# Designing a minibinder against a resolvase HTH domain-containing protein

A binder at this site had to cover a largely helical patch of aromatic and aliphatic side chains while accommodating both acidic and basic neighbours. The target was a resolvase HTH domain-containing protein from Methanobacteriaceae. All structures and binding outcomes described here were computed, not measured.

Target sequence: MISLGSGSLLKDDNTVKEEIYVNKPLSFSRIMELLEEYPHLKKITIPTSLFARISPKYLQALEELGVTVVSIEKKGRPKKYSEKDTHKVHDLLKSGYSPREISENLDIPLKTVYYLKKSPLKPGRKNKYTTDTVNEVKNLYKQGVSAKDISSKLDIPLRTVYSLLKR

Starting binder: SEEELSEEEREEMKKNLPKLMDKLFAILANGDGDDDPEELEEEFEKLEGSMHGMDPEQLQNMSKFMEAIIELNQ

Backbone model:
């Protein structure tokens, strides 16, 4: 069976393109470049994380031109948000922050905060260690307590003690 | 149904483009957008230097976008 590779591109004809995908922020300058390059543009598809950051004025202005901006979830790009991001969201929720506040603090779209809130945490010890615990490990180390003794005293795996000291 | 810009409207936009750009820069510089100020300045310099050399069709869409932003700022 022959798998057809990507076709050779003899010519990009931007003058007929009505739909494009953009994986960059839609700033004023970027939009002006797109309007110059694609005179018949009708639709911009953009990842949800970048869509949430677009100025509402730009969206409304583009709609008046007949250009629709549509968000997509990460269909062609694997995870932008890691297990670490999921843990950060869960930790801030436990600390009493609202999803909107989390969105602003982590620079993550509000919809993504809700998505990560629903995601299960993977097994691990990262959520057990607050800033207070990290400071306590660092303080004991500064006092001359070995990492091995810190591990025993606080009931934290030795590997984790070294990781916390690097924070 | 709404008509596209007439030839007379296009000619007037070219004439008023520098005034349009001054108004727009003030709006964007004071806005809450995520635009980089240096990127804004570069784009406006580019537009200033090239506006007489652009094809009318390219200029039409760009001008419509700029005018829409000004109108929405009211």
């Amino acid at each position: 069976m022959i798998s057809l590779g990507s076709g050779s591109l003899l010519k990009d004809d931007n003058t007929v393109k009505e739909e494009i995908y953009v994986n960059k922020p839609l700033s004023f300058s970027r939009i002006m470049e797109l309007l110059e390059e694609y005179p018949h543009l009708k639709k911009i598809t953009i990842p949800t994380s970048l869509f949430a950051r677009i100025s509402p004025k730009y969206l409304q202005a583009l709609e008046e031109l007949g250009v629709t901006v549509v968000s997509i979830e990460k269909k062609g790009r694997p995870k932008k948000y890691s297990e670490k991001d999921t843990h950060k969201v869960h930790d801030l929720l436990k600390s009493g922050y609202s999803p909107r506040e989390i969105s602003e603090n982590l620079d993550i779209p509000l919809k993504t905060v809700y998505y990560l809130k629903k995601s299960p945490l993977k097994p691990g010890r990262k959520n057990k260690y607050t800033t207070d615990t990290v400071n306590e490990v660092k303080n004991l180390y500064k006092q001359g307590v070995s990492a091995k003794d810190i591990s025993s005293k606080l009931d934290i795996p030795l590997r984790t003690v070294y990781s916390l000291l690097k924070r | 149904s709404e008509e596209e810009l007439s030839e007379e409207e296009r000619e007037e936009m070219k004439k008023n483009l520098p005034k349009l750009m001054d108004k727009l820069f003030a709006i964007l510089a004071n806005g809450d957008g995520d635009d980089d100020p240096e990127e804004l300045e570069e784009e406006f310099e580019k537009l200033e230097g090239s506006m007489h050399g652009m094809d009318p069709e390219q200029l039409q869409n760009m001008s419509k976008f700029m005018e829409a932003i000004i109108e929405l700022n009211q």

The 74-residue binder faced the target with three helices and a loop. Each step made substitutions in the baseline, the best design up to that point. Target residues are labelled as such; all others belong to the binder.

## Step 1

p.Lys46Pro + p.Phe65Tyr gave a large predicted loss, with no reliable binding pose. Lys46 in helix 2 had formed a salt bridge with target Glu36, and Phe65 in helix 3 had nestled among target Phe28, Ile31, Met32, Leu35 and Leu62. A helix-breaking proline or a buried hydroxyl could each have been responsible.

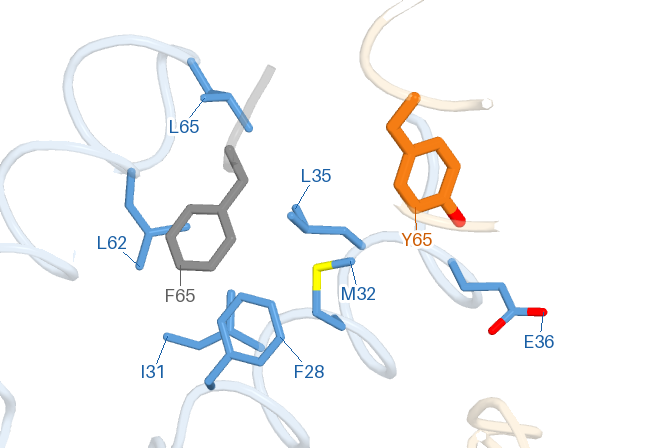
p.Phe65Tyr is overlaid on the earlier pose near target Phe28, Ile31 and Leu62, with the old side chain gray, the new one orange and target residues blue. Only one of the repeated predictions is pictured each time, with dashes for its possible hydrogen bonds; only those that persist from model to model count as bonds in the text.

## Step 2

With p.Leu28Met + p.Lys64Gln, predicted affinity was lower. Leu28 in helix 1 had touched target Phe28 and Tyr58, but methionine reached only the former. Gln64 still lay against target Leu65, so the poorer fit at position 28 was the likelier cause.

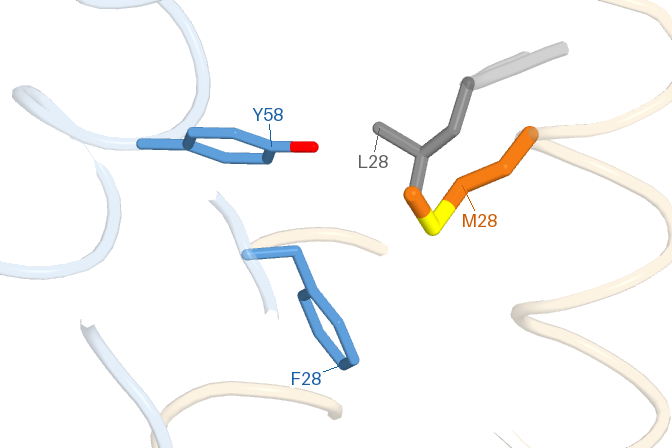
p.Leu28Met is shown with target Phe28 and Tyr58.

## Step 3

p.Glu39Asp + p.Phe44Tyr + p.Gln58His + p.Leu72Ile left predicted affinity about level, and the baseline stood. Tyr44 lost contact with target Phe28, while His58 gained a hydrogen bond to the backbone of target Glu36, perhaps compensating. Asp39 kept a backbone hydrogen bond to target Ser29, and Ile72 preserved the packing on target Gln60 and Ala61.

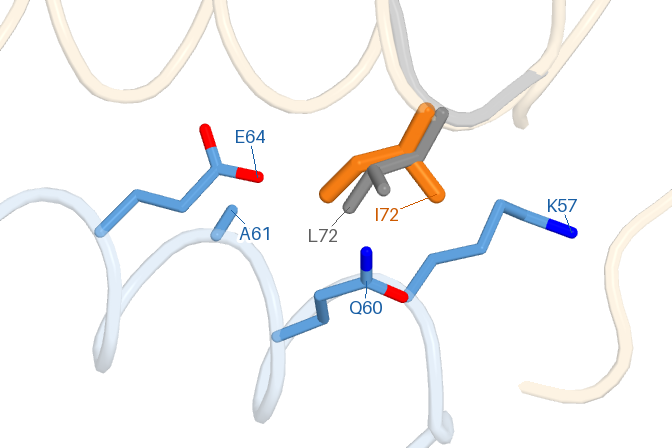
p.Leu72Ile is shown with target Gln60 and Ala61.

## Step 4

p.Glu43Arg + p.Met54Gln made little predicted difference and was not kept. In helix 2, Arg43 replaced a like-charge approach to target Glu33 with a salt bridge to target Glu36, which also accepted a hydrogen bond from Gln54. These contacts looked favorable and did not explain the flat result.

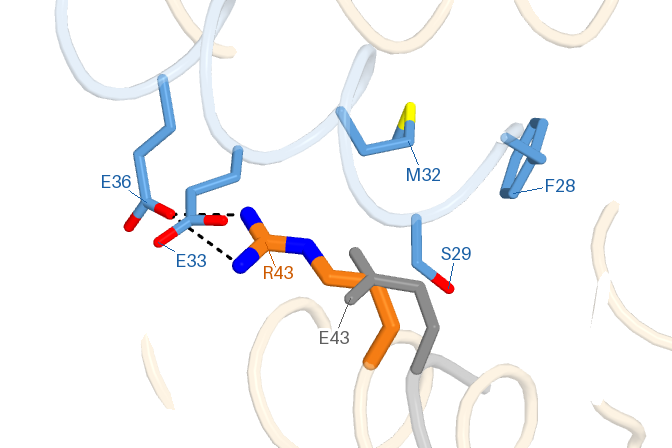
p.Glu43Arg is shown with target Met32, Glu33 and Glu36.

## Step 5

After p.Ile27Ala + p.Asp35Ser + p.Lys46Arg + p.Asn73Thr, the modelled interaction was essentially unchanged, as was the baseline. Serine gave up the hydrogen bonds from loop residue Asp35 to target Tyr58 and the backbone of target Phe28, suggesting that they were dispensable here. Arg46 and Thr73 retained their predecessors' polar contacts, and position 27 had no steady partner.

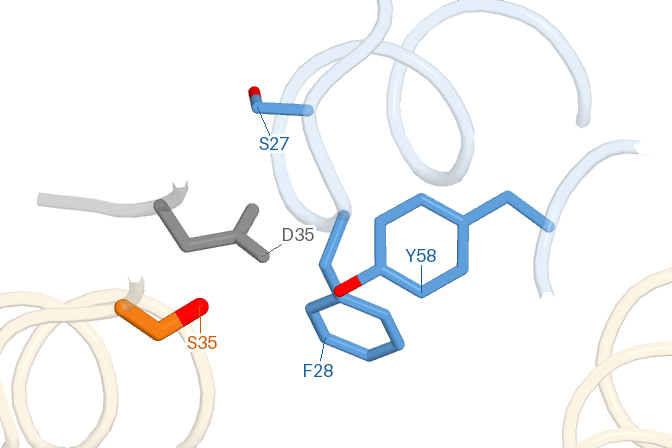
p.Asp35Ser is shown with target Ser27, Phe28 and Tyr58.

## Step 6

p.Asp35Ala + p.Leu40Ile + p.Leu47Ala + p.Met62Glu made the modelled interaction much weaker, leaving no dependable pose. Leu47 and Met62 had both covered target Met32. Shrinking one and charging the other, next to acidic target Glu36, plausibly spoiled that packing, although neither was tested alone.

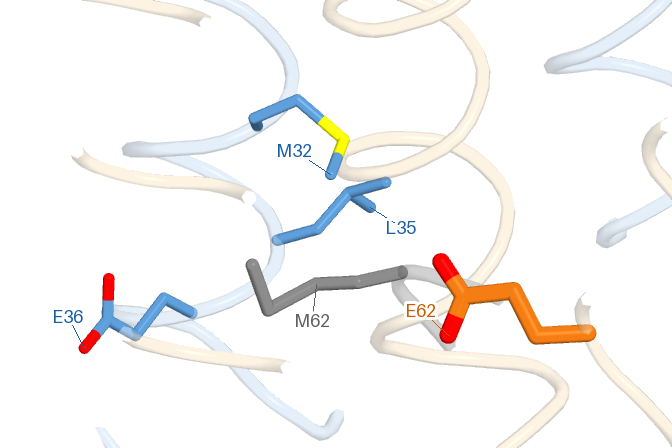
p.Met62Glu is overlaid on the earlier pose near target Met32, Leu35 and Glu36.

## Step 7

For p.Leu28Met + p.Phe44Ile + p.Lys64Glu + p.Ile69Pro, predicted affinity was far lower and the pose uncertain. Leu28, Phe44 and Ile69 had all rested against target Phe28. Besides altering that cluster, the substitutions put a proline into helix 3, probably distorting it.

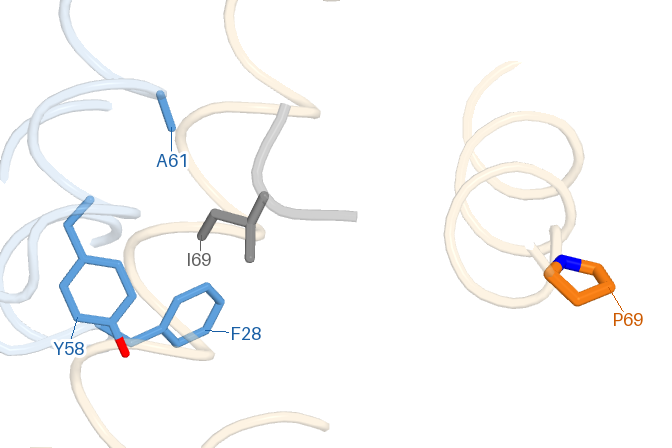
p.Ile69Pro is overlaid on the earlier pose near target Phe28, Tyr58 and Ala61.

## Step 8

p.Glu43Ala + p.Ile69Ala produced a predicted loss. Ala43 removed the like charge near target Glu33 but no longer reached target Met32. Ala69 was too short to contact target Phe28 and Tyr58 as isoleucine had, which probably left these rings less well covered.

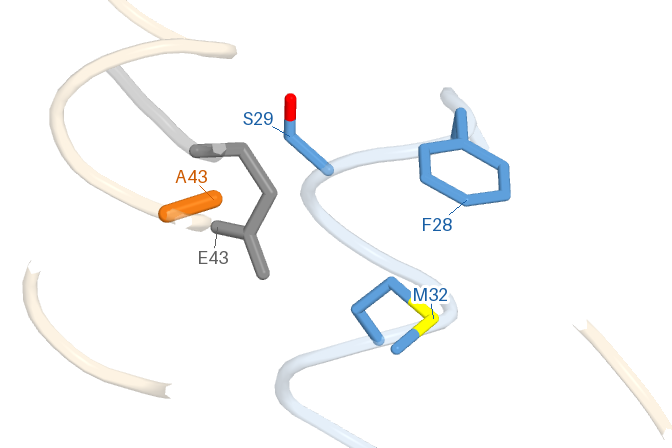
p.Glu43Ala is shown with target Phe28, Ser29 and Met32.

## Step 9

p.Glu43Ala + p.Glu57Arg produced a predicted gain and became the baseline. Ala43 sat against target Phe28 and Ser29. In helix 3, Glu57 had lacked a steady partner, whereas arginine reached target Pro39 and His40, despite nearby target Lys42. Since Ala43 appeared in both steps, the preceding loss more likely came from Ala69.

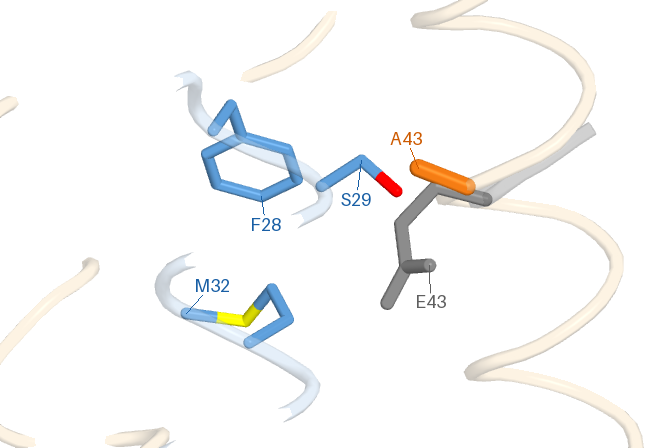
p.Glu43Ala is shown with target Phe28, Ser29 and Met32.

## Step 10

The modelled interaction got weaker with p.Asp35His + p.Gln58Phe. His35 kept a hydrogen bond to target Tyr58 but lost the one to the backbone of target Phe28. Phe58 packed on target Met32, Leu35 and Glu36, but could not make the hydrogen bond that Gln58 now donated to the latter's backbone. Added packing apparently did not repay the polar losses.

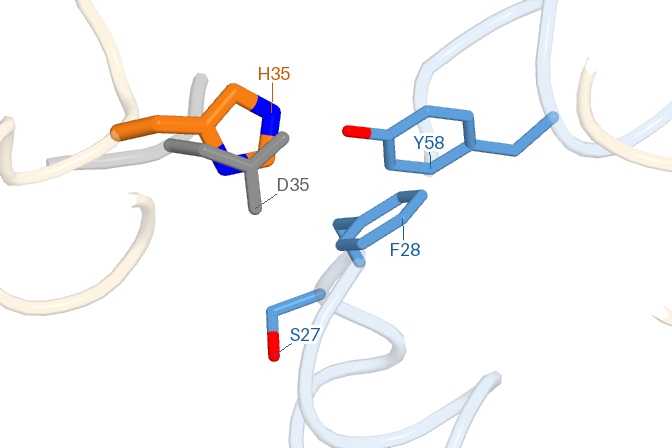
p.Asp35His is shown with target Ser27, Phe28 and Tyr58.

## Step 11

p.Lys46Glu + p.Ala68Gly lowered predicted affinity. Lys46 had paired with target Glu33 in this baseline, and glutamate turned that attraction into likely repulsion. Gly68 only grazed target Ala61 and Glu64, where alanine had packed, and may also have loosened helix 3.

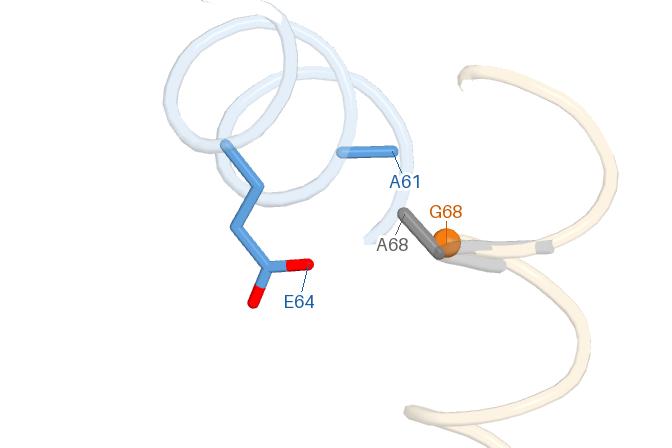
p.Ala68Gly is shown with target Ala61 and Glu64.

## Step 12

p.Asp35Ser + p.Leu47Lys led to a predicted loss. Ser35 had no lasting target contact, while Lys47, replacing a leucine that skimmed target Met32, packed there and formed a salt bridge with target Glu36. Serine had been tolerated in step 5, casting some suspicion on the lysine, though the backgrounds differed.

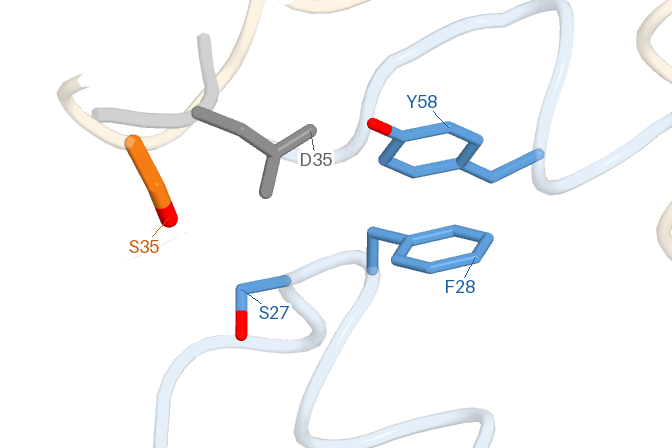
p.Asp35Ser is shown with target Ser27, Phe28 and Tyr58.

## Step 13

With p.Ala26Met + p.Leu40Ile + p.Met54Tyr + p.Lys64Gln, predicted affinity was higher, and all four were carried forward. Met26 made no steady contact, Ile40 lost touch with target Phe28, and Tyr54 and Gln64 kept the existing packing on target Glu36 and Leu65, respectively. These contacts offered no clear explanation. Elsewhere, Asp32 gained a hydrogen bond to target Ser55, and Lys46 returned to target Glu36.

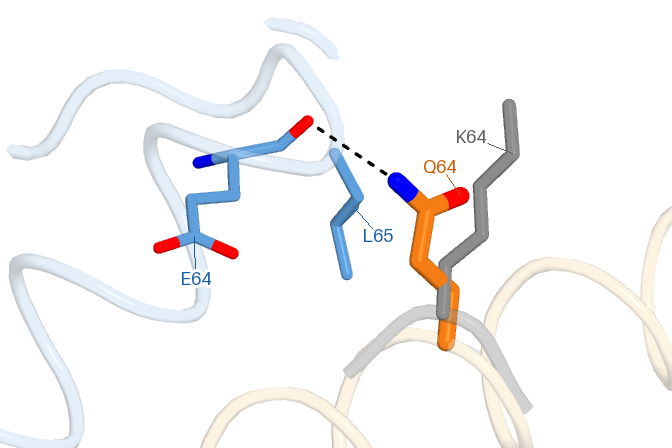
p.Lys64Gln is shown with target Glu64 and Leu65.

## Step 14

p.His52Asp + p.Glu71Arg made the modelled interaction stronger and became the baseline. Glu71 in helix 3 had faced the like charge of target Glu64, and arginine formed a salt bridge instead. This was the probable source of the gain, as position 52 had no steady target contact before or after.

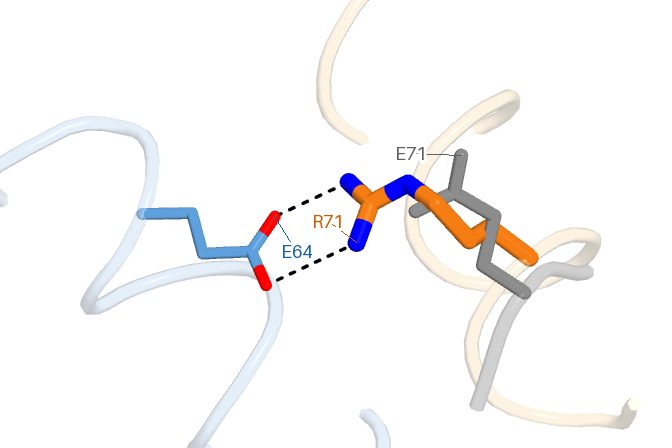
p.Glu71Arg is shown with target Glu64.

## Step 15

A large predicted loss followed p.Ala43Ser + p.Phe44Tyr + p.Tyr54Arg + p.Ala68Phe. Ser43 added contact with target Phe28, Tyr44 lost it, and Arg54 paired with target Glu36. Phe68 spread from target Ala61 onto target Glu64 and Leu65, while Phe65 lost target Met32. The bulky new ring may have displaced helix 3.

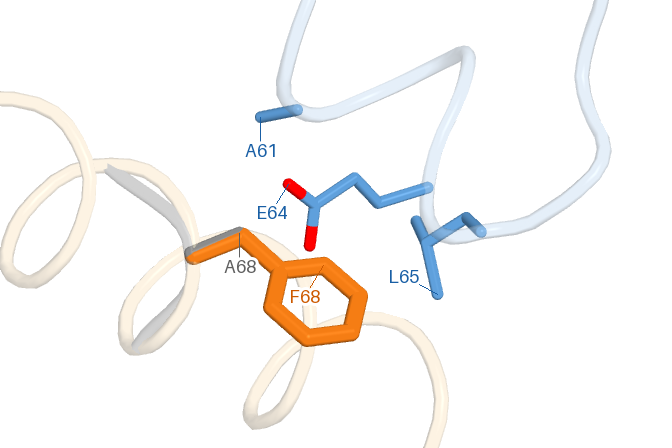
p.Ala68Phe is shown near target Ala61, Glu64 and Leu65, with the old binder overlaid on the new pose.

## Step 16

Under p.Ile27Leu + p.Asp34Pro, predicted affinity fell. Ile27 had merely brushed target Lys57, so losing that contact probably mattered little. Proline removed the salt bridge between Asp34 and target Arg53 and may also have constrained the loop.

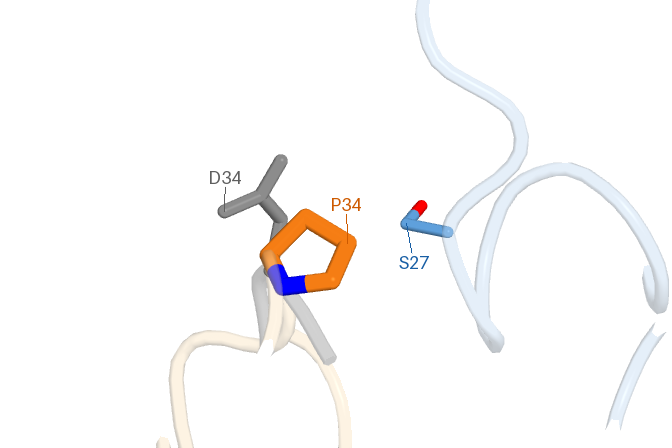
p.Asp34Pro is shown near target Ser27, with the old binder overlaid on the new pose.

## Step 17

p.Leu24Ile + p.Asp34Asn weakened the modelled interaction. Ile24 packed more fully on target Phe28 than leucine had, but Asn34, similar to aspartate in size yet neutral, lost the link to target Arg53. Together with step 16, this suggested that the charge itself mattered.

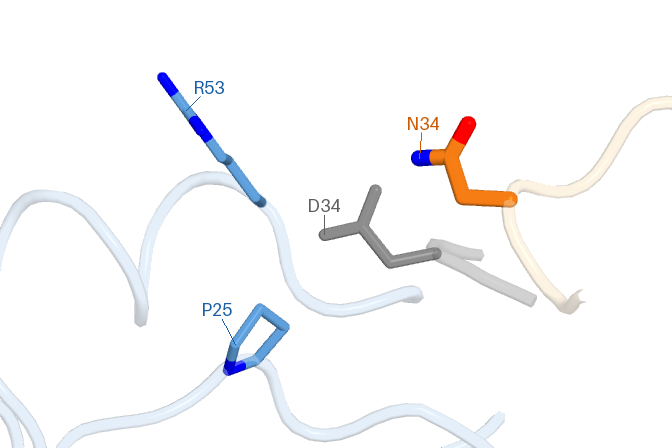
p.Asp34Asn is shown with target Pro25 and Arg53.

## What the predictions favor

The best design came from step 14, with predicted affinity far higher than at the start and a confidently modelled interface. It carried p.Ala26Met + p.Leu40Ile + p.Glu43Ala + p.His52Asp + p.Met54Tyr + p.Glu57Arg + p.Lys64Gln + p.Glu71Arg.

Final binder: SEEELSEEEREEMKKNLPKLMDKLFMILANGDGDDDPEEIEEAFEKLEGSMDGYDPRQLQNMSQFMEAIIRLNQ

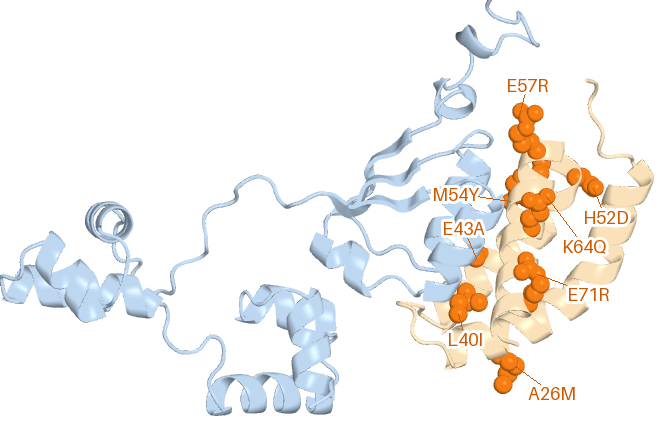
The final complex is shown with the target pale blue, the binder pale orange and side chains that differ from the start as orange spheres.

The predictions favored a hydrophobic center built on Phe65, with Leu28 and Ile69 covering target Phe28 and Tyr58, Met62 and Met66 covering target Met32, and a small Ala68 against target Ala61. Around it, they favored complementary charges: Asp34 opposite target Arg53, a basic residue at 46 near target Glu33 and Glu36, and Arg71 opposite target Glu64. Arg57 beside target Pro39 and His40, and a hydrogen-bond donor at 58, also suited the modelled site.

Because substitutions came in groups, individual roles remained inferences. On that basis, the predictions argued against prolines in the contacting helices, polar groups in the hydrophobic center, shrinking Ile69, glycine or a bulky ring at 68, and acidic side chains facing the target's glutamates.